The target, a DUF5519 family protein from Gammaproteobacteria, poses a problem of mixed chemistry. Its site combines strands with a loop in which a tryptophan and a proline lie beside acidic and basic side chains, so an antibody Fv must cover nonpolar surface while finding partners for nearby charges. All structures and outcomes here are computed, with no assay behind them.

Target sequence: MAKLRKKLITELEKISGVDIHLWRPDRDFMVIDYKGKEIAHFHGNNEIDIRLSPEFVKKEGLVQAPNRIGHLNRKNGGTWLVCRFTRESHLAEVKRLVNVAIELR

Starting Fv: VH: QVQLQQPGAELVKPGTSMKLSCKASGYTFTEYDMHWVKQRPGQGLEWIGMIILKYDSIKYNENFKSKATLTVDKSSSTAYMQFSSLTSEDSAVYYCVREYYNEELKDSVMAYWGQGTTLTVSS VL: DIVLTQSPASLAVSLGQRATISCRASESLIYRGKSYLHWYQQKPGQPPKLLIFRASTLQSGIPVRFSGSGSRTDFTLTINPVEADDVATYYCHQSFKLPSTFGSGTKLEIK

The two are predicted to dock like this:
């Protein structure tokens, strides 16, 4: 497990109403819930998918582009931002986006 | 209908290698995890390992890591288990098993079993 | 590895009576309020068939005379009433931790 993923989990667990857990005890698939609803999940050590809204995506100018840290993906009827984080400097933006996902709930 | 087709029997000599097949039909092959299970008479069931097809991830029981290699051919919807050097201890029935996902409970478990291949390793 | 200890190893029951099969895990199988223990039936010459998943949930198509109970480490499969078609070997199975493991089996026979 990368130190960055562990650090991010430690920070996010401090947010009231956030619950971070495995989907199943025998799978390495971490889910982030806010008040019982999934807002994000990890893919491995350096990728987090964050559930956003079309309105936020448009407001922030988020579009699918090959060279961006995050890119849009549609899944399960929502708009998901796929974020890679490979440096400590990336964690602040990931945390900001998770808080946006909370606010959109 | 979900079907997992396995050869009924295989007879091989010790020291050879062999690849057992499991041809899947009736579902989208890449959407479900596939397991392999060994059963020797009187010794019950042993989990060999699995392929998580969505992510091309393979997990092995440590006891089988040096004996077996799990692969798939997605174009033919076929899972394979290859043995490296067969011994009489490898004589058993081998099952491929697909997980079943229960939408109501949001959970899955091994539920669709092939008929099994009886492997006999004899000198 | 998690060891599943089944008892009894064999059981003879009269038609119409209750059969009770026990499975004990070497460590707790509970994660977030759910027990990751499953029950399978195997008849001679056939692959195992799923009966119960997550301790107590009856699989679709399985008769209601099969039921499961228990939590954490101690689990029970109950067959009531026992019918001739129930002659088989029964296995518990855990999916809590890799490698997943099976109990040694309980053979059910009719008296």
């Amino acid at each position: 497990m990368a130190k960055l993923r562990k650090k991010l989990i430690t920070e996010l667990e401090k947010i009231s109403g956030v619950d971070i857990h495995l989907w199943r005890p025998d799978r390495d698939f971490m889910v982030i819930d806010y008040k019982g609803k999934e807002i994000a999940h990890f893919h491995g050590n350096n990728e987090i998918d964050i559930r956003l809204s079309p309105e936020f995506v448009k407001k922030e100018g988020l579009v699918q582009a090959p060279n961006r840290i995050g890119h849009l993906n549609r899944k399960n009827g929502g708009t998901w931002l796929v974020c890679r984080f490979t440096r400590e400097s990336h964690l602040a933006e990931v945390k900001r986006l998770v808080n946006v996902a909370i606010e959109l709930r | 209908q979900v079907q997992l087709q396995q050869p009924g029997a295989e007879l091989v000599k010790p020291g050879t290698s062999m690849k057992l097949s499991c041809k899947a039909s009736g579902y989208t092959f890449t959407e479900y995890d596939m397991h392999w299970v060994k059963q020797r008479p009187g010794q019950g069931l042993e989990w060999i390992g699995m392929i998580i097809l969505k992510y091309d991830s393979i997990k092995y029981n440590e006891n089988f890591k040096s004996k077996a290699t799990l692969t798939v051919d997605k174009s033919s919807s076929t899972a394979y288990m290859q043995f490296s050097s067969l011994t009489s201890e490898d004589s058993a029935v081998y099952y491929c098993v697909r997980e079943y996902y229960n939408e109501e409970l949001k959970d899955s478990v091994m539920a669709y079993w092939g008929q099994g291949t009886t492997l006999t390793v004899s000198s | 590895d998690i060891v599943l200890t089944q008892s009894p190893a064999s059981l003879a029951v009269s038609l119409g009576q209750r059969a009770t099969i026990s499975c004990r895990a070497s460590e707790s199988l509970i994660y977030r309020g759910k027990s990751y223990l499953h029950w399978y039936q195997q008849k001679p010459g056939q692959p195992p068939k799923l009966l119960i998943f997550r301790a107590s949930t009856l699989q679709s198509g399985i008769p209601v005379r099969f039921s499961g109970s228990g939590s954490r480490t101690d689990f029970t499969l109950t067959i009531n009433p026992v019918e001739a078609d129930d002659v088989a070997t029964y296995y518990c199975h855990q999916s809590f931790k890799l490698p997943s493991t099976f109990g040694s089996g309980t053979k059910l026979e009719i008296k």

Numbering is sequential along each chain. Binder residues are marked VH or VL, and unmarked residues belong to the target.

In the starting model, VH D33 and VH M50 engage R27, VH E99 pairs with both R24 and R27, and VH Y101 lies against W23. VL Y31, VL Y36 and VL F96 gather around P25. Each candidate is made from the baseline, the best design so far, and compared with it.

## Candidate 1: VL R32E/L98P

The VL R32E/L98P variant is predicted to bind far less strongly than the baseline. VL R32, in CDR-L1, forms a salt bridge with D19 and rests on H21, while VL L98, in CDR-L3, covers D26. The variant has no reliable pose, so its contacts are unknown. Glutamate could repel D19, and proline could distort CDR-L3.

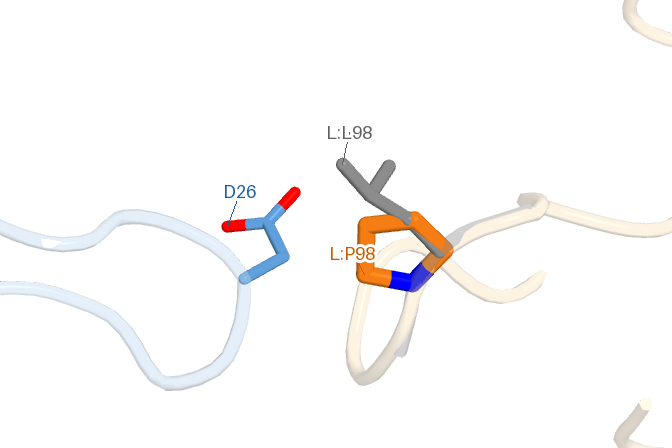
VL L98P near D26, overlaid on the baseline pose, with the old side chain gray, the new one orange and the target blue. Each close-up shows one of several predicted models, with close polar atoms joined by dashes; a bond that most other predictions lack is treated as absent in the text.

## Candidate 2: VH E99D and VL Y36N/S95D

What VH E99D with VL Y36N/S95D does is sharply reduce predicted binding. The model cannot place this Fv with confidence. Shortening VH E99 may pull its carboxylate away from the arginines, and asparagine at VL 36 offers P25 no ring. VL S95 only grazes R24, P25 and D26, but aspartate there could bring like charges together.

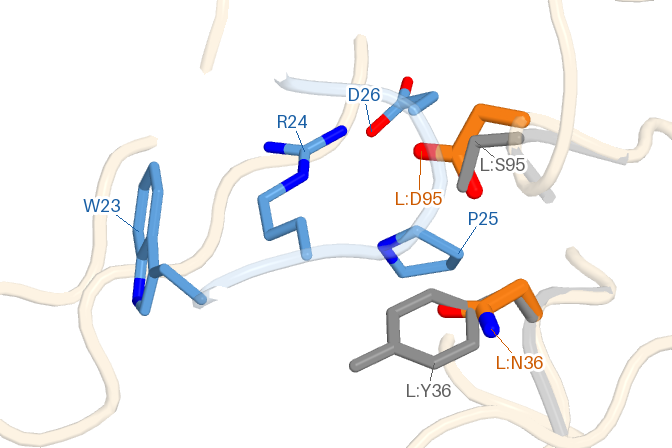
VL S95D and VL Y36N overlaid on the baseline pose beside W23, R24, P25 and D26.

## Candidate 3: VH Y55N/S108I and VL R32L

For VH Y55N/S108I with VL R32L, predicted affinity is far down. No dependable pose emerges. The substitutions remove the VH Y55 ring from H43, the VH S108 hydroxyl that hydrogen-bonds to R24, and the VL R32 charge that pairs with D19. Any of these might contribute.

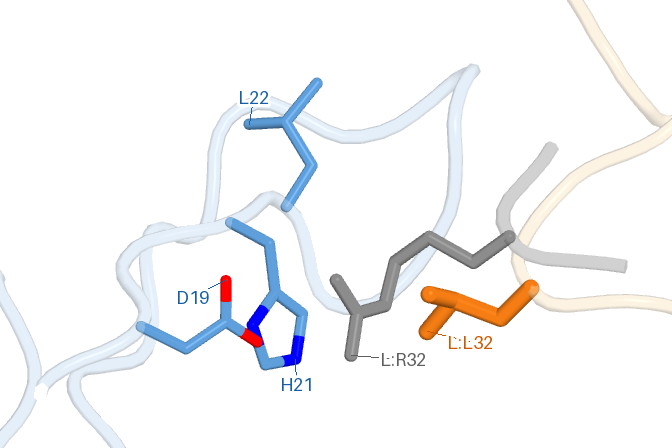
VL R32L overlaid on the baseline pose near D19, H21 and L22.

## Candidate 4: VL Y31W/S95Y/L98H

The computed binding call for VL Y31W/S95Y/L98H is a large loss. In the baseline, VL Y31 hydrogen-bonds to the L22 backbone and fits against L22 and P25. The variant's placement is uncertain, but a larger ring here and new rings at VL 95 and VL 98 may crowd the target loop.

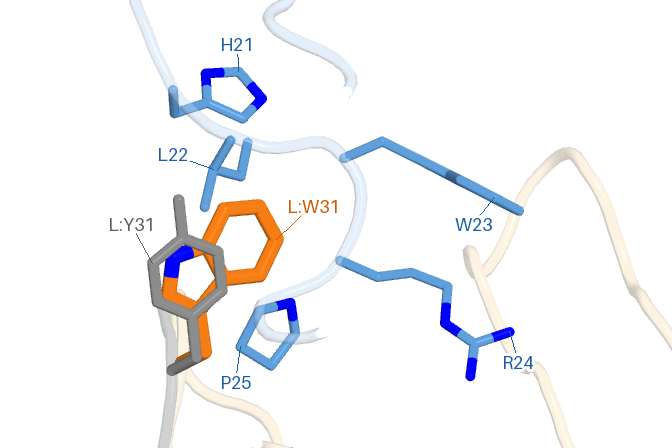
VL Y31W overlaid on the baseline pose along the stretch from H21 to P25.

## Candidate 5: VH E31D/E103Y/D107I

The predicted affinity of VH E31D/E103Y/D107I improves on the baseline. VH E103, in CDR-H3, has no stable contact, whereas tyrosine there lies against W23, F29 and E38 and hydrogen-bonds to E38. Its ring suits the aromatic patch and its hydroxyl suits the carboxylate, making it the likeliest contributor, although it is not tested alone. VH 107 trades a glancing contact with R24 for one with W23, and VH 31 remains unengaged.

The pose also shifts. VH K106 and VH S108 lose backbone hydrogen bonds to W23 and R24, respectively, while VH K106 now packs against W23 and VL Y31 against R24. This candidate becomes the baseline.

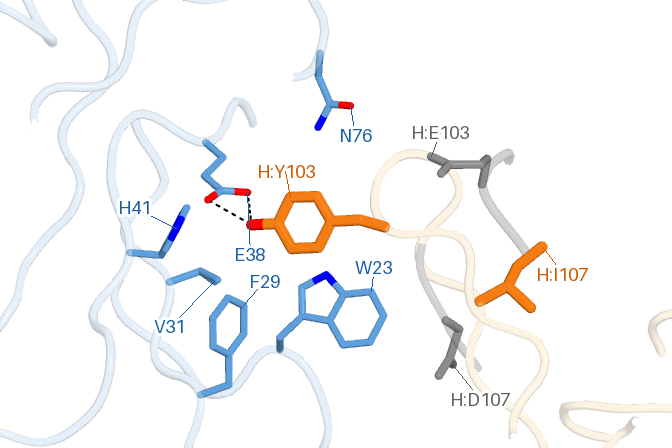
VH E103Y and VH D107I near W23, F29 and E38, with the earlier binder overlaid on the new pose.

## Candidate 6: VH Y103F/I107T and VL Y31F

Combining VH Y103F/I107T with VL Y31F gives a variant expected to bind much more weakly. VH F103 leaves W23, F29 and E38 for G70. VL F31 keeps its packing but loses the hydrogen bond to L22, and VH T107 still just brushes W23. The two missing hydroxyls are plausible causes, since a ring alone cannot replace their bonds.

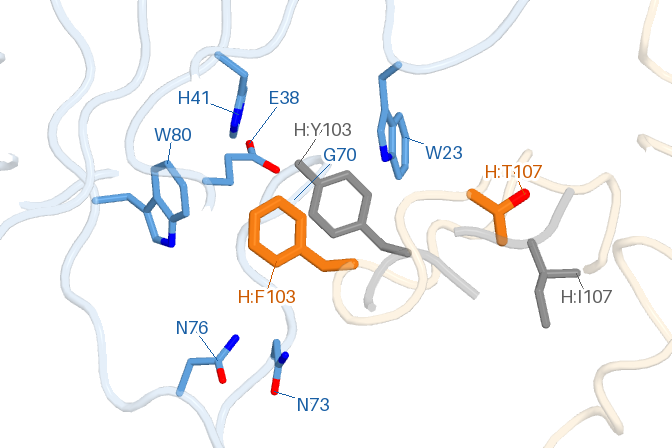
VH Y103F and VH I107T with target residues including W23, E38 and G70.

## Candidate 7: VH H35Q and VL I30L

The effect of VH H35Q with VL I30L is to boost predicted binding. VH 35, in CDR-H1, only skims R27 before and after, and neither residue at VL 30 holds a contact. VL Y31 stops packing against R24. The contacts do not explain the gain, but both substitutions enter the baseline.

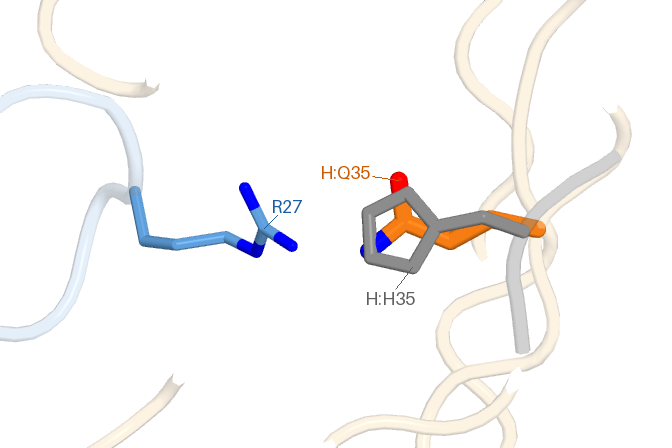
VH H35Q beside R27.

## Candidate 8: VH D31E/L53P

With VH D31E/L53P, computed affinity is up. The first substitution restores the starting glutamate, and the second places proline in CDR-H2. Neither position steadily touches the target, and VH Y55 loses its packing on H43. Proline might stiffen the loop, but the contacts offer no explanation. Both substitutions are carried forward.

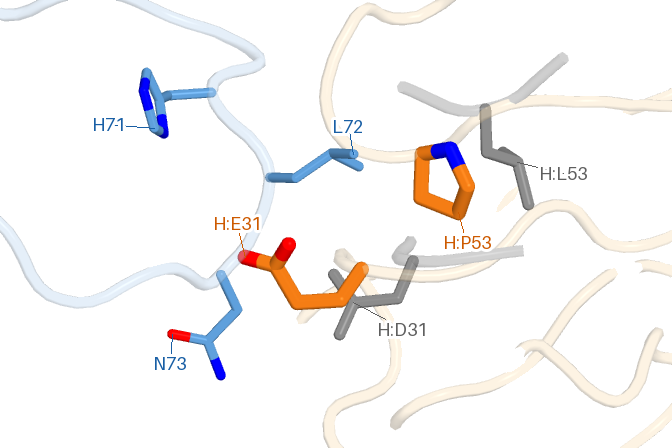
VH D31E and VH L53P shown with H71, L72 and N73.

## Candidate 9: VH E31L/E99D and VL Y31W

The prediction for VH E31L/E99D with VL Y31W is a heavy loss. No trustworthy pose is found. VH E31 has no stable contact to lose, so suspicion falls on shortening VH E99, now paired with R24 alone, and enlarging VL Y31 beside L22 and P25.

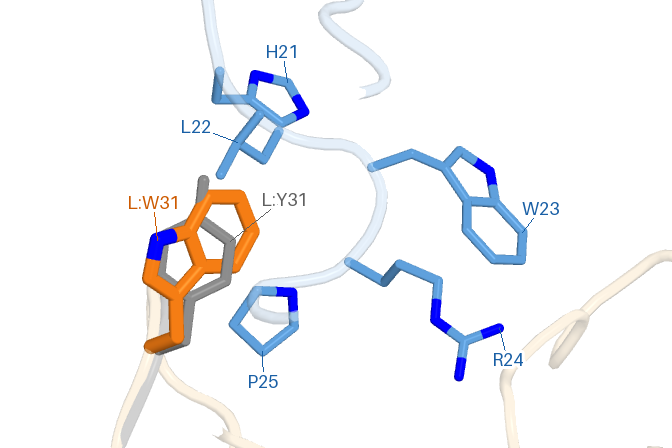
VL Y31W overlaid on the baseline pose near L22 and P25.

## Candidate 10: VL Y31F/Y36V

Modelled affinity for VL Y31F/Y36V declines steeply from the baseline. The pose is unresolved. Phenylalanine cannot hydrogen-bond to the L22 backbone, and valine removes an aromatic face from P25. Proline stacks well against aromatic rings, so both changes may weaken the hold of CDR-L1.

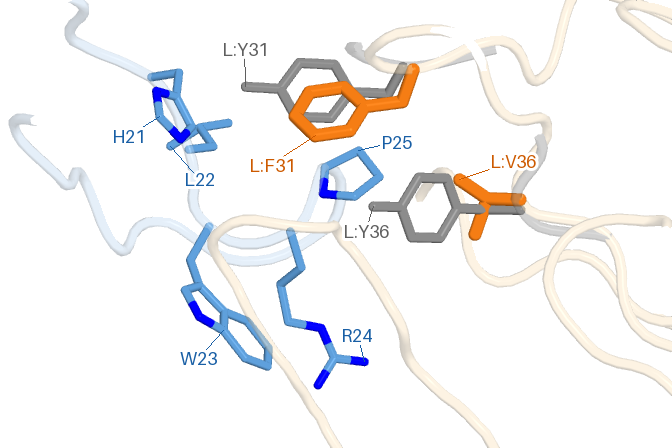
VL Y31F and VL Y36V overlaid on the baseline pose around L22 and P25.

## Candidate 11: VH E31T/Y103R and VL Y31W

The variant carrying VH E31T/Y103R and VL Y31W is predicted to bind less strongly. VH R103 still lies against W23 and F29, forms a salt bridge with E38 and hydrogen-bonds to H41, but lacks the backbone hydrogen bond that VH Y103 now makes to W23. VL W31 preserves the tyrosine's contacts, including the bond to L22, and VH T31 stays unengaged. The lost backbone bond may matter, but the cause is not isolated. A new salt bridge does not guarantee a gain.

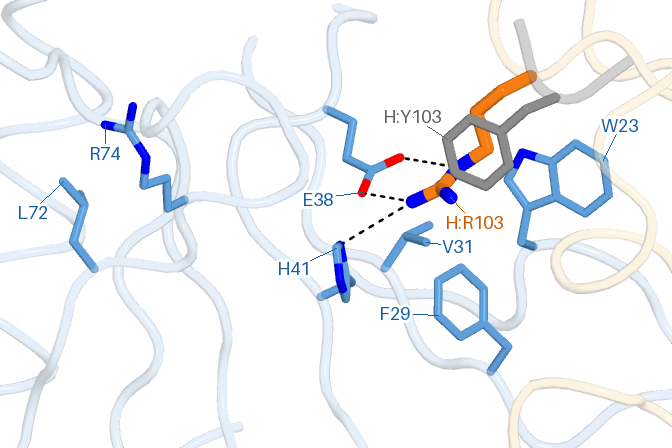
VH Y103R among W23, F29, E38 and H41.

## Candidate 12: VH Y55K/E99F

Introducing VH Y55K/E99F greatly lowers expected binding. The model settles on no convincing pose. VH Y55 by now only grazes H43 and R68, though lysine could be repelled by the latter. The clearer liability is VH F99, which cannot form the salt bridge with R24.

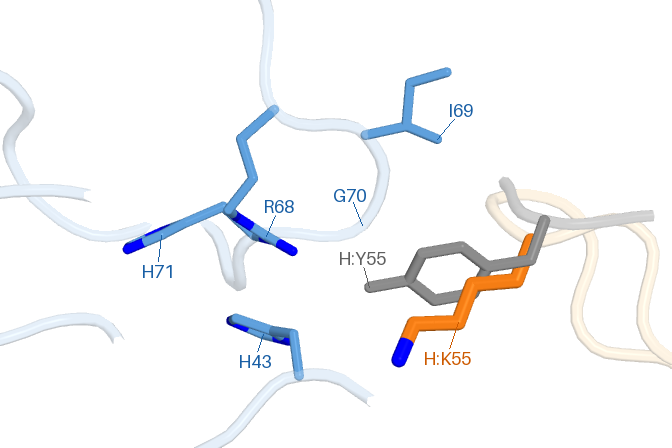
VH Y55K overlaid on the baseline pose near H43 and R68.

## Candidate 13: VH Y103K/S108D

For VH Y103K/S108D, modelled affinity is sharply down. VH K103 touches W23 and V31 but loses F29, E38 and the backbone bond to W23. VH D108 packs against R24 and makes a backbone hydrogen bond to it, with no salt bridge, and gives up the serine's packing on W23. VH K106 also loses its packing there. Renewed contacts of VH Y55 with H43 and VL L98 with D26 apparently cannot offset the thinner coverage of the aromatic patch.

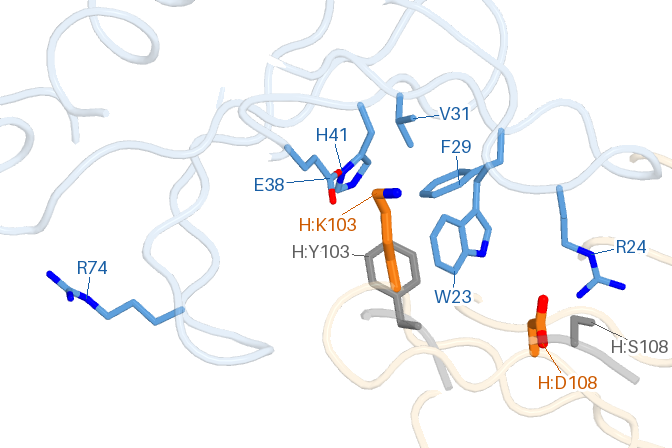
VH Y103K and VH S108D with W23, R24, F29, V31 and E38.

## Candidate 14: VL Y36I/F96R

The computed verdict on VL Y36I/F96R is a large loss. Both original rings, one from CDR-L1 and one from CDR-L3, press against P25. Without a credible pose the reason is inferred: neither branched isoleucine nor charged arginine is likely to reproduce that aromatic cradle.

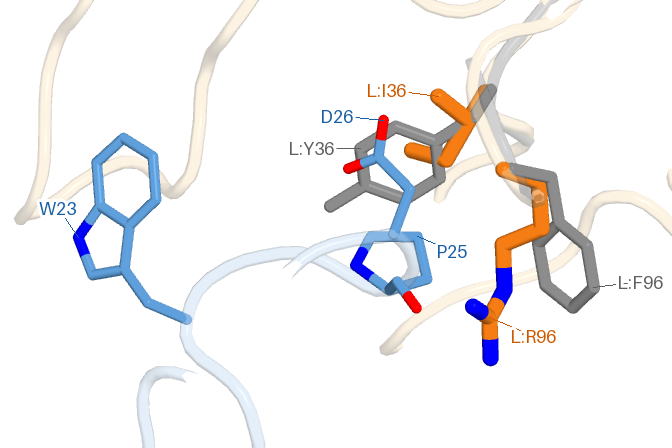
VL F96R and VL Y36I overlaid on the baseline pose near W23, P25 and D26.

## Candidate 15: VH Q35H/Y103E

Predicted affinity for VH Q35H/Y103E falls far below the baseline. Both substitutions restore starting residues, and the Fv can no longer be placed reliably. VH Q35 makes only slight contact with R27. Glutamate at VH 103 removes the ring from W23 and F29 and could repel E38, which seems the likelier cause.

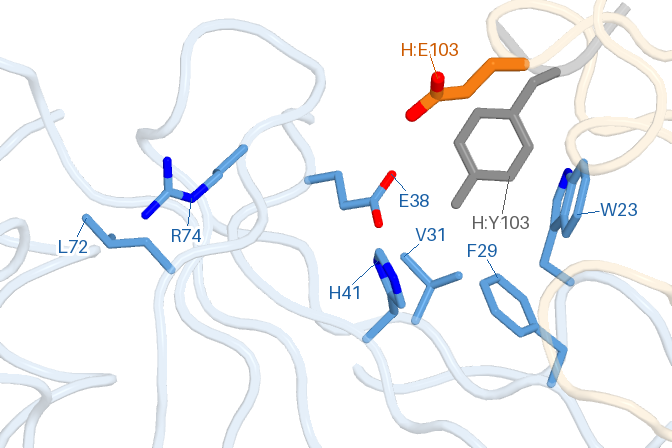
VH Y103E shown with W23, F29 and E38.

## The resulting design

Candidate 8 is the best overall, with a confidently modelled interface and far better predicted binding than the start. It carries VH H35Q/L53P/E103Y/D107I and VL I30L.

Final Fv: VH: QVQLQQPGAELVKPGTSMKLSCKASGYTFTEYDMQWVKQRPGQGLEWIGMIIPKYDSIKYNENFKSKATLTVDKSSSTAYMQFSSLTSEDSAVYYCVREYYNYELKISVMAYWGQGTTLTVSS VL: DIVLTQSPASLAVSLGQRATISCRASESLLYRGKSYLHWYQQKPGQPPKLLIFRASTLQSGIPVRFSGSGSRTDFTLTINPVEADDVATYYCHQSFKLPSTFGSGTKLEIK

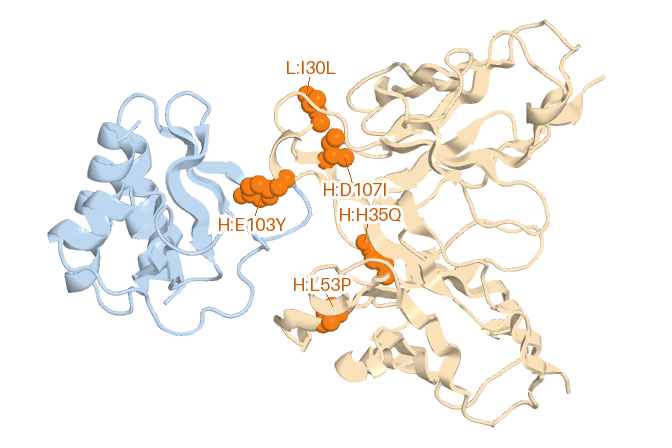
The final complex, with the target pale blue, the binder pale orange and side chains that differ from the start as orange spheres.

The predictions favor a binder that surrounds the loop from W23 to R27. At VH 103 they favor tyrosine, which covers W23 and F29 while hydrogen-bonding to E38. VH Y101, VH K106 and VH S108 complete the cover over W23. Around P25 they favor aromatic rings at VL 31, VL 36 and VL 96, with tyrosine at VL 31 also bonding to the L22 backbone.

The favored design matches the surrounding charges too: VH E99 pairs with R24, VH D33 with R27 and VL R32 with D19. VH Y101 and VH S108 add hydrogen bonds to R24, and VH M50 lies against R27.

Because every candidate carries several substitutions, individual roles remain inferences. The predictions nonetheless argue against removing the hydroxyls at VH 103 and VL 31, placing a charge at VH 103, enlarging VL 31, stripping rings from around P25, or shortening or replacing the side chains that form salt bridges.